# Mutations in an antibody Fv against a PAS domain S-box protein

The target was a PAS domain S-box protein from Pseudomonas viridiflava, possibly a single domain of it: LQLSEEKFAKAFHASPDGLTISRVRDGVILEVNEGFSRITGYTEKQCLERSTLDLGIWADLSERQAVIEHIKRHGSVHEFRTRIRGSEGNIRLCELSAHPVLIDGEGCLLTISRDVT

The starting Fv, its heavy and light chains each numbered sequentially, was: VH: DVQLQESGPSLVKPSQTLSLTCSVTGDSVTSNGWSWIRKFPGNRLEYMGFVLPGGNLIYNPSLKSRISITRDTSKNQYYLDLNSVTTEDTATYYCANSDLDYWGQGTLVTVSA VL: DIVLTQSPATLSVTPGNSVSLSCRASQSTLGDNHWYQQKSHESPRLLIKYTSTLESGIPSRFSGSGSGTDFTLSINSVETEDFGMYFCQQELFLDLTFGGGTKLEIK

Predicted structure:
Amino acid sequence: LQLSEEKFAKAFHASPDGLTISRVRDGVILEVNEGFSRITGYTEKQCLERSTLDLGIWADLSERQAVIEHIKRHGSVHEFRTRIRGSEGNIRLCELSAHPVLIDGEGCLLTISRDVT
Amino acid sequence: DVQLQESGPSLVKPSQTLSLTCSVTGDSVTSNGWSWIRKFPGNRLEYMGFVLPGGNLIYNPSLKSRISITRDTSKNQYYLDLNSVTTEDTATYYCANSDLDYWGQGTLVTVSA
Amino acid sequence: DIVLTQSPATLSVTPGNSVSLSCRASQSTLGDNHWYQQKSHESPRLLIKYTSTLESGIPSRFSGSGSGTDFTLSINSVETEDFGMYFCQQELFLDLTFGGGTKLEIK
């Protein structure tokens, strides 16, 4: 188990893509990797215990609404093109994938963002 | 049009498992998300949980470890299992699609010794 | 959890008058606020999606408005068929919560 947890942590943090795990109940970010920080400009400390809504990452909230509706109807979303607003107001075009997961009995969302400029 | 119909027992004894079936027509249980909601005496609605098309369960944490939602694609049905019920679980139980715009008629389940 | 608080709990109205029902969220839902009607012995019926979008088949005397944390369902010229329970609901991510309901009854 400790080896599996160590392998997960290494893969999560080594990914060039932006990864987050957030809690569905209130949107709170539980985990974030360096890839996410590189894309968005937000440090891990700035992200943890806050939601993506608090950070203002969604450049167009109708796109967020479309992502949520797609997950409800199809179970996940793959490579959804969306615009992400970084910490300095810069806009990046990303492909977003999101997968509901259950972690320790808690409903969570694993989100993968790939900068596609 | 999607149509949903609940079925199952109307009386369950405390400590037993409450098991309900929702029969779906007009859509596939694997191509949408499907929900269970209940209404208590006193008209309070409570979302219980739903199953996503991929099979993942999102649930109300107040029902932690007691709730299970499963599907049978061959019968186009999905199910609610609620373990270890008490009289406080007496309610009218509804199935609904994930958008909550199609609901079953509801089935009253009374938990009583 | 996002808590939805509905007020008033009971609203008495004479048919023909107009009413407004309040729903307040513990945090902004970004317009993810939906309204349901439930009459005695019936299933809930969706009236309004996403704050203000009227569902097909719902009379135009129903309307929704609001932003941020404050949402309102309005019924212009209440008809006798409108009496019953009204619930707001939110689904910001995949979290679903209902308000405690407002009972609309004849004065």

Every structure, and every gain, loss or lack of change described here, was computed rather than measured.

1. The first mutant changed light Tyr50 to Asn and light Leu94 to Val, and predicted binding was greatly reduced. In the starting design, the tyrosine lay against target Gln65 and Glu69, hydrogen bonding to the latter, and the leucine touched target Val24 and Lys72. The mutant could not be placed reliably, perhaps because the shorter side chains fell short of these partners.

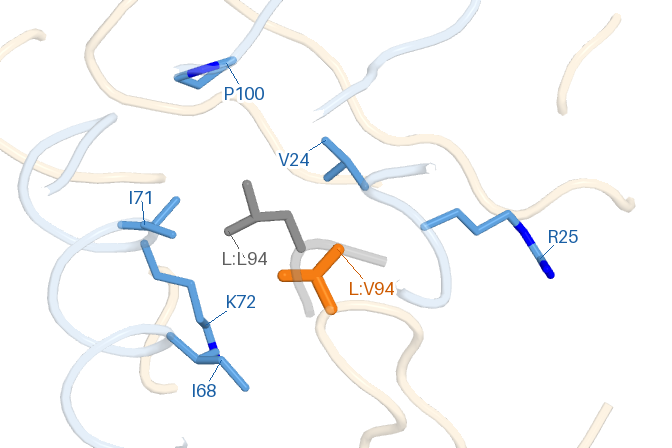
Light Leu94 to Val, with the old side chain gray, the new one orange, and target residues including Val24 and Lys72 blue. These views use one predicted model apiece and draw its polar contacts as dashes; the description keeps to bonds found in a majority of the models.

2. With light Lys49 to Gln, predicted binding was essentially unchanged. This framework lysine had sat near target Arg73, whereas glutamine made no lasting contact. Removing a like charge can help, but here the repulsion apparently cost little.

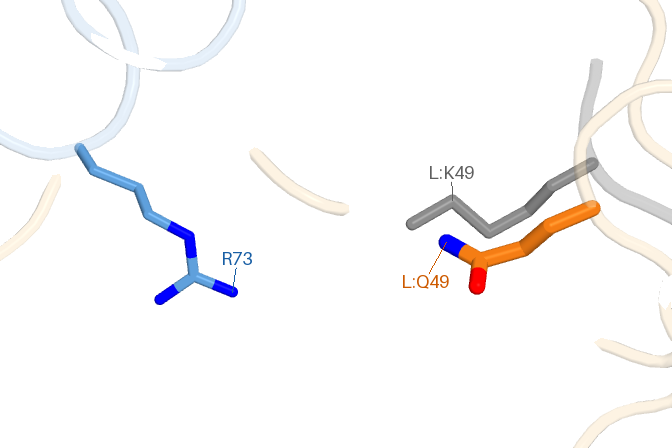
Light Lys49 to Gln, with target Arg73.

3. Light Tyr50 to Asn, alone, gave a poorer predicted binder. Without the CDR-L2 ring and its hydrogen bond to target Glu69, no dependable binding mode emerged. The loss was smaller than in the first mutant, suggesting that light Val94 had added to the damage there.

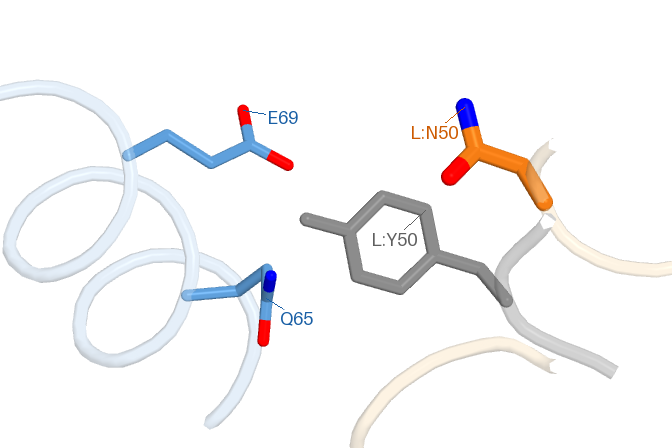
Light Tyr50 to Asn, with target Gln65 and Glu69.

4. Heavy Pro53 to Val with light Leu92 to Ser was strongly disfavored by the calculation. The proline had rested on target Arg73, His74 and Gly75, and the leucine on target Leu53 and Arg64. Serine offers little nonpolar surface, but the mutant's placement was uncertain and either mutation could have been responsible.

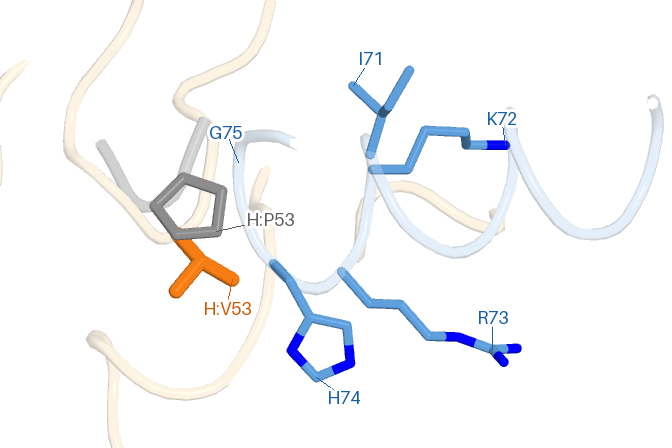
Heavy Pro53 to Val, with target Ile71 through Gly75.

5. When heavy Pro53 went to Trp and light Tyr50 to Ser, the modelled interface deteriorated sharply. No trustworthy complex was found. Tryptophan may have been too bulky for the proline's place by target His74, and serine too short to reach target Glu69.

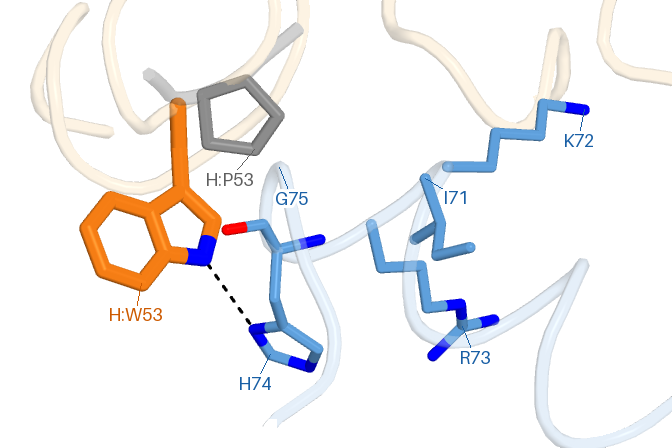
Heavy Pro53 to Trp, with target Ile71 through Gly75.

6. Heavy Ile58 to Leu, light Leu30 to Tyr and light Leu94 to Phe together improved predicted binding, replacing the start as the running best. In CDR-L3, phenylalanine kept target Val24 and Lys72, added Ile68 and Ile71, and made a main-chain hydrogen bond with Arg25. Heavy residue 58 went from grazing target Pro100 to meeting Val24 and Arg25, while light Tyr30 kept target Leu53 but lost Leu61. Fuller hydrophobic packing plausibly outweighed hydrogen bonds lost by heavy Asn56 and Tyr59, though no single mutation could be credited.

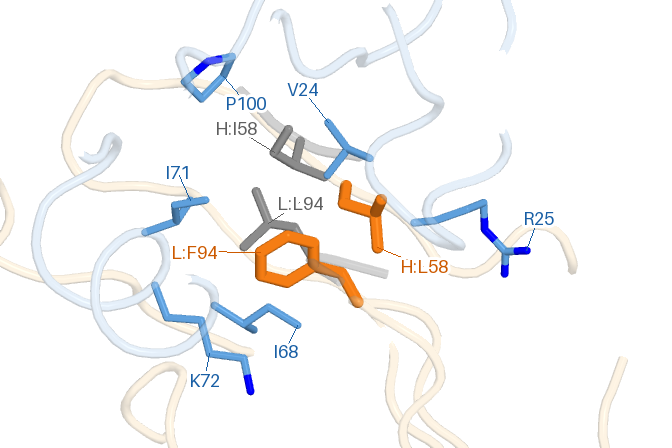
Light Leu94 to Phe and heavy Ile58 to Leu, with target Val24, Arg25, Ile68, Ile71, Lys72 and Pro100.

7. Combining heavy Ser98 to Leu, light Tyr30 to Ala and light Tyr50 to Leu reduced predicted binding. Heavy Leu98 still touched target Lys72 but lacked serine's hydrogen bond to its backbone. Light Ala30 exchanged target Leu53 for Leu61, and light Leu50 lost target Glu69 and only brushed Gln65. The binder shifted, and heavy Gly33 also lost its bond to target Lys72, so missing polar anchors were a possible cause.

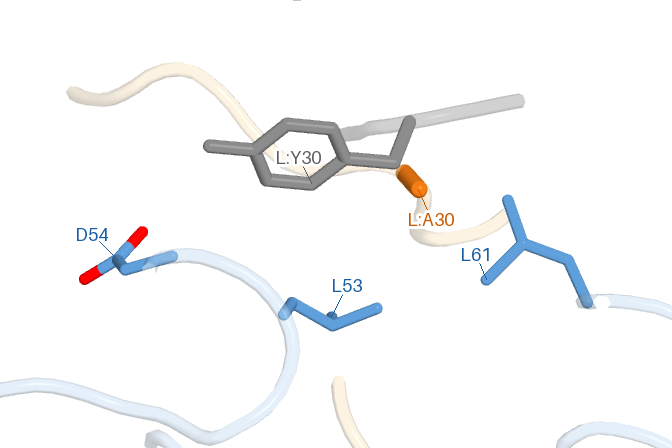
Light Tyr30 to Ala, with target Leu53, Asp54 and Leu61.

8. Light Phe93 to Asn made a better predicted binder and became the running best. The ring had contacted target Val24, Asp26, Gly27, Ile68 and Leu109. Asparagine instead hydrogen bonded to target Arg64 and the backbone of Asp26, although light Asp32 lost its salt bridge to that arginine. An amide, which both donates and accepts hydrogen bonds, seemed to suit this partly polar spot.

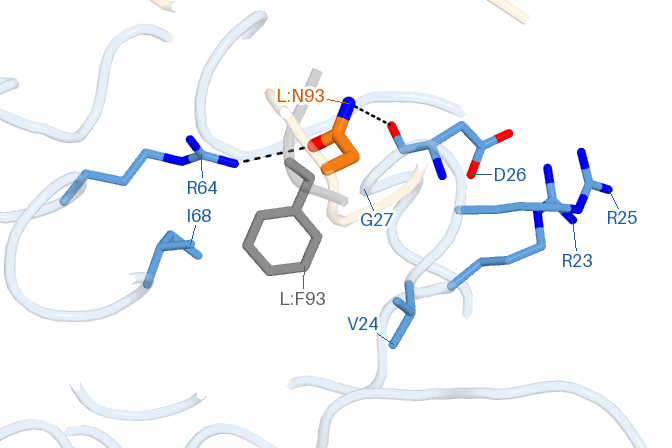
Light Phe93 to Asn, with target residues including Asp26, Gly27 and Arg64.

9. Heavy Asn56 to Arg, light Tyr50 to Asn and light Phe94 to Ala left predicted binding much reduced. The calculation found no convincing orientation. One mutation had already been disfavored alone, and alanine presumably left a gap by target Val24, Ile68 and Ile71. The effect of arginine, at a position that had touched target Pro100, could not be separated.

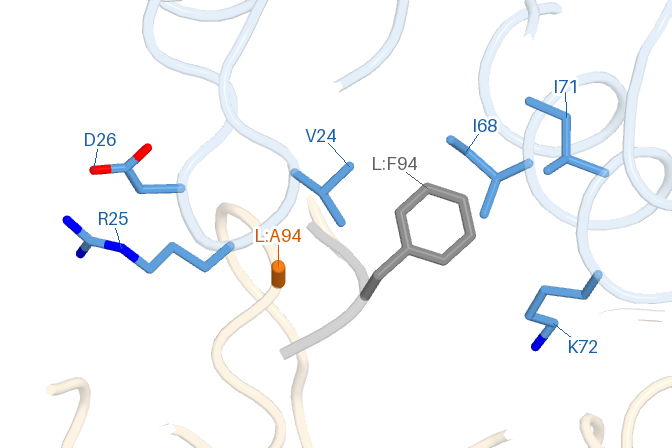
Light Phe94 to Ala, laid onto the earlier design's pose, with target residues including Val24, Ile68 and Ile71.

10. After heavy Ser31 to Ile, heavy Asn56 to Ile and light Tyr50 to Thr, the modelled interface deteriorated. Heavy residue 31 still only skimmed target Arg73, and heavy Ile56 extended from target Pro100 to Val101. Threonine, however, scarcely reached target Glu69, and hydrogen bonds from heavy Gly33 and light Asn93 to the target backbone disappeared. Losing the tyrosine was again a likely contributor.

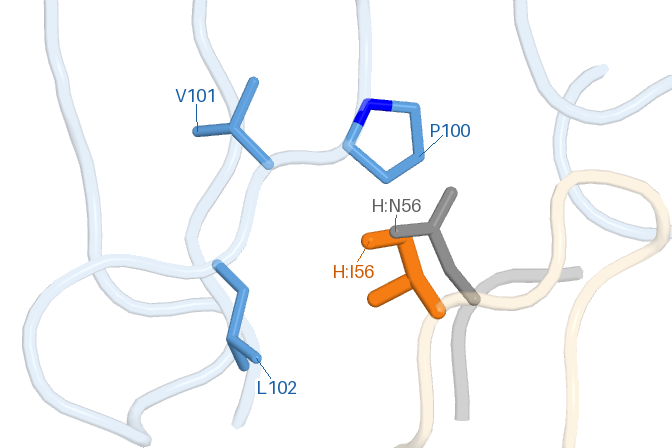
Heavy Asn56 to Ile, with target Pro100, Val101 and Leu102.

11. Heavy Leu58 to Val, light Tyr30 to Lys and light Asn93 to Glu produced a far poorer predicted binder. Valine still met target Val24, and lysine still met target Leu53. Glutamate formed a salt bridge with target Arg64 but lost the hydrogen bond to Asp26, while light Leu92 lost its backbone bond to the arginine. Glutamate's lack of a side-chain donor may have mattered, but the contacts did not explain so large a drop.

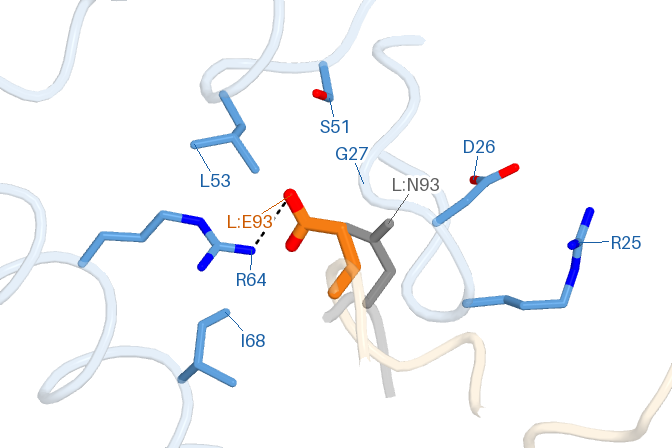
Light Asn93 to Glu, with target residues including Asp26, Gly27 and Arg64.

12. Three light-chain mutations, Tyr30 to Leu, Glu91 to Trp and Asn93 to Phe, were heavily disfavored by the calculation. Two restored starting residues, and tryptophan removed the charge that had paired with target Lys72. That loss, the added bulk and the missing amide could all have contributed, but the complex was too uncertain to tell.

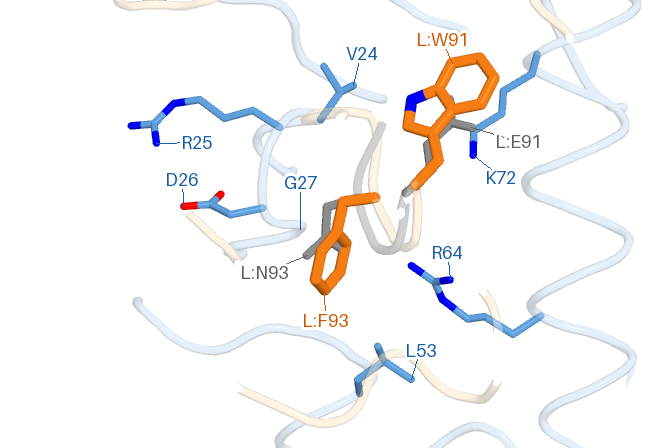
Light Asn93 to Phe and light Glu91 to Trp, with target residues including Asp26, Arg64 and Lys72.

13. With heavy Asn56 to Phe and light Thr29 to Val, the modelled interface improved, and both joined the running best. In CDR-H2, asparagine had touched only target Pro100, while phenylalanine also covered Val101 and Gly107. Light residue 29 made no persistent contact in either form. Broader nonpolar coverage was a reasonable explanation, although neither mutation was tested alone.

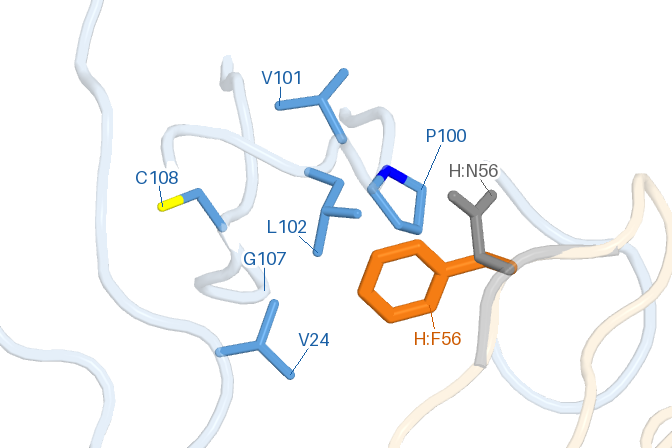
Heavy Asn56 to Phe, with target residues including Pro100, Val101 and Gly107.

14. Light Glu91 to Asp left predicted binding about the same and was not kept. The shorter acid preserved the salt bridge to target Lys72, suggesting that charge mattered more than length.

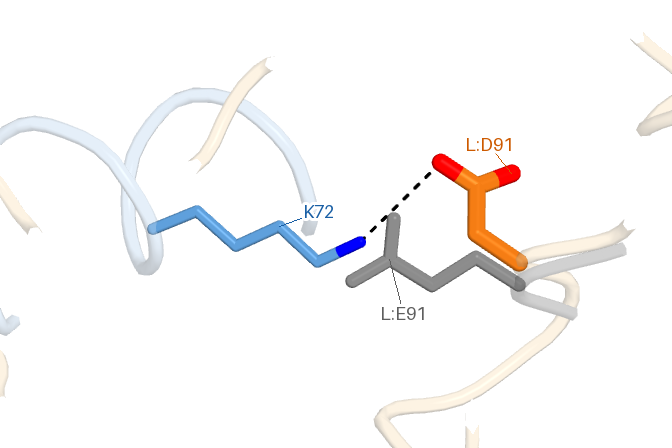
Light Glu91 to Asp, with target Lys72.

15. Light Gly31 to Ala, light Thr51 to Ala and light Glu91 to Asp were together neither favored nor disfavored, so the running best stood. The first alanine just grazed target Gln65, the second stayed out of steady contact, and the acid again paired with target Lys72.

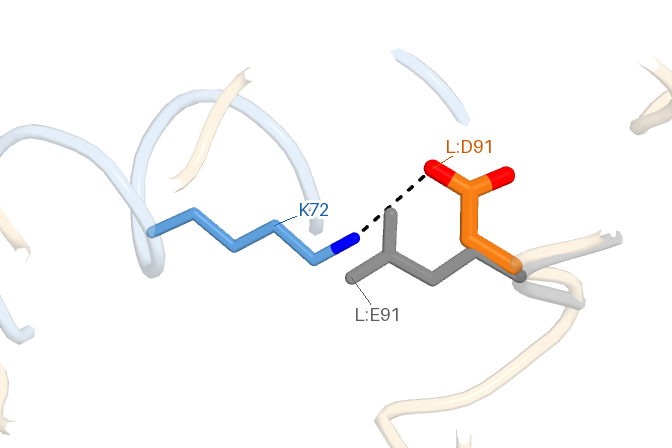
Light Glu91 to Asp, shown beside target Lys72.

16. Light Glu91 to Asp with light Asp95 to Pro was favored by the calculation and became the running best. The bridge to target Lys72 persisted, while proline gave up one to target Arg25. Elsewhere, heavy Phe56 reached target Leu102, light Tyr30 hydrogen bonded to target Asp54, and light Asp32 paired with target Arg64, though light Leu92 and Asn93 lost hydrogen bonds. Since light Asp91 alone had been neutral, the gain pointed to proline or the combination, perhaps through a stiffer CDR-L3.

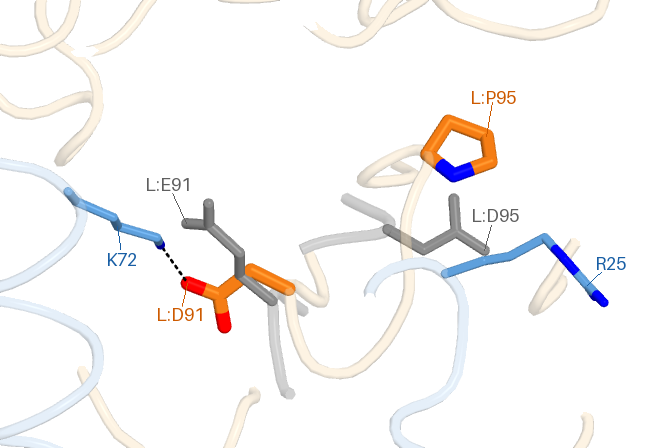
Light Glu91 to Asp and light Asp95 to Pro, with target Arg25 and Lys72.

17. Heavy Phe56 to Thr, light Tyr30 to Val and light Asp32 to Ser reduced predicted binding severely. The old residues had engaged target Pro100 through Leu102, Leu53 and Asp54, and Arg64, respectively. The smaller replacements probably weakened several patches at once, and no reliable arrangement was obtained.

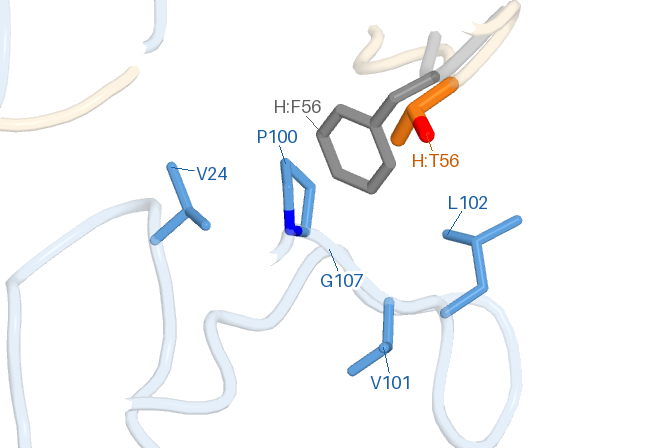
Heavy Phe56 to Thr, with target residues including Pro100, Val101 and Leu102.

The best design overall was mutant 16, a far better predicted binder than the start, with a confidently modelled interface. It carried heavy Phe56 and Leu58, and light Val29, Tyr30, Asp91, Asn93, Phe94 and Pro95: VH: DVQLQESGPSLVKPSQTLSLTCSVTGDSVTSNGWSWIRKFPGNRLEYMGFVLPGGFLLYNPSLKSRISITRDTSKNQYYLDLNSVTTEDTATYYCANSDLDYWGQGTLVTVSA VL: DIVLTQSPATLSVTPGNSVSLSCRASQSVYGDNHWYQQKSHESPRLLIKYTSTLESGIPSRFSGSGSGTDFTLSINSVETEDFGMYFCQQDLNFPLTFGGGTKLEIK

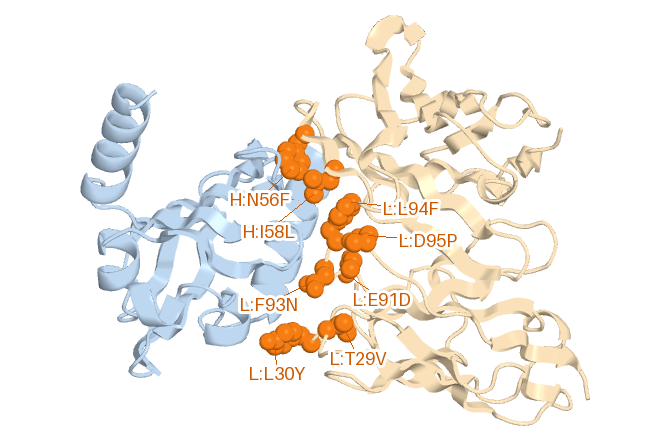
The whole final complex, with the target pale blue, the binder pale orange, and side chains that differ from the start as orange spheres.

Along the target's helical face, the predictions favored light Tyr50 against Gln65 and Glu69, and acids at light 32, light 91 and heavy 99 opposite target Arg64, Lys72 and Arg73. Heavy Gly33 and Pro53 held the end of that helix. The favored designs also placed nonpolar or aromatic side chains at heavy 56 over the target Pro100 strand, heavy 58 by target Val24, light 30 by target Leu53 and light 94 by target Arg25, although these arrived in combinations. Within CDR-L3, the calculation preferred a small neutral amide at light 93, and proline at light 95 alongside light Asp91.

The predictions disfavored every mutant that replaced light Tyr50. They also disfavored combinations that shrank light 94 or heavy Phe56, replaced heavy Pro53, removed the acid at light 32 or 91, or put an acid at light 93.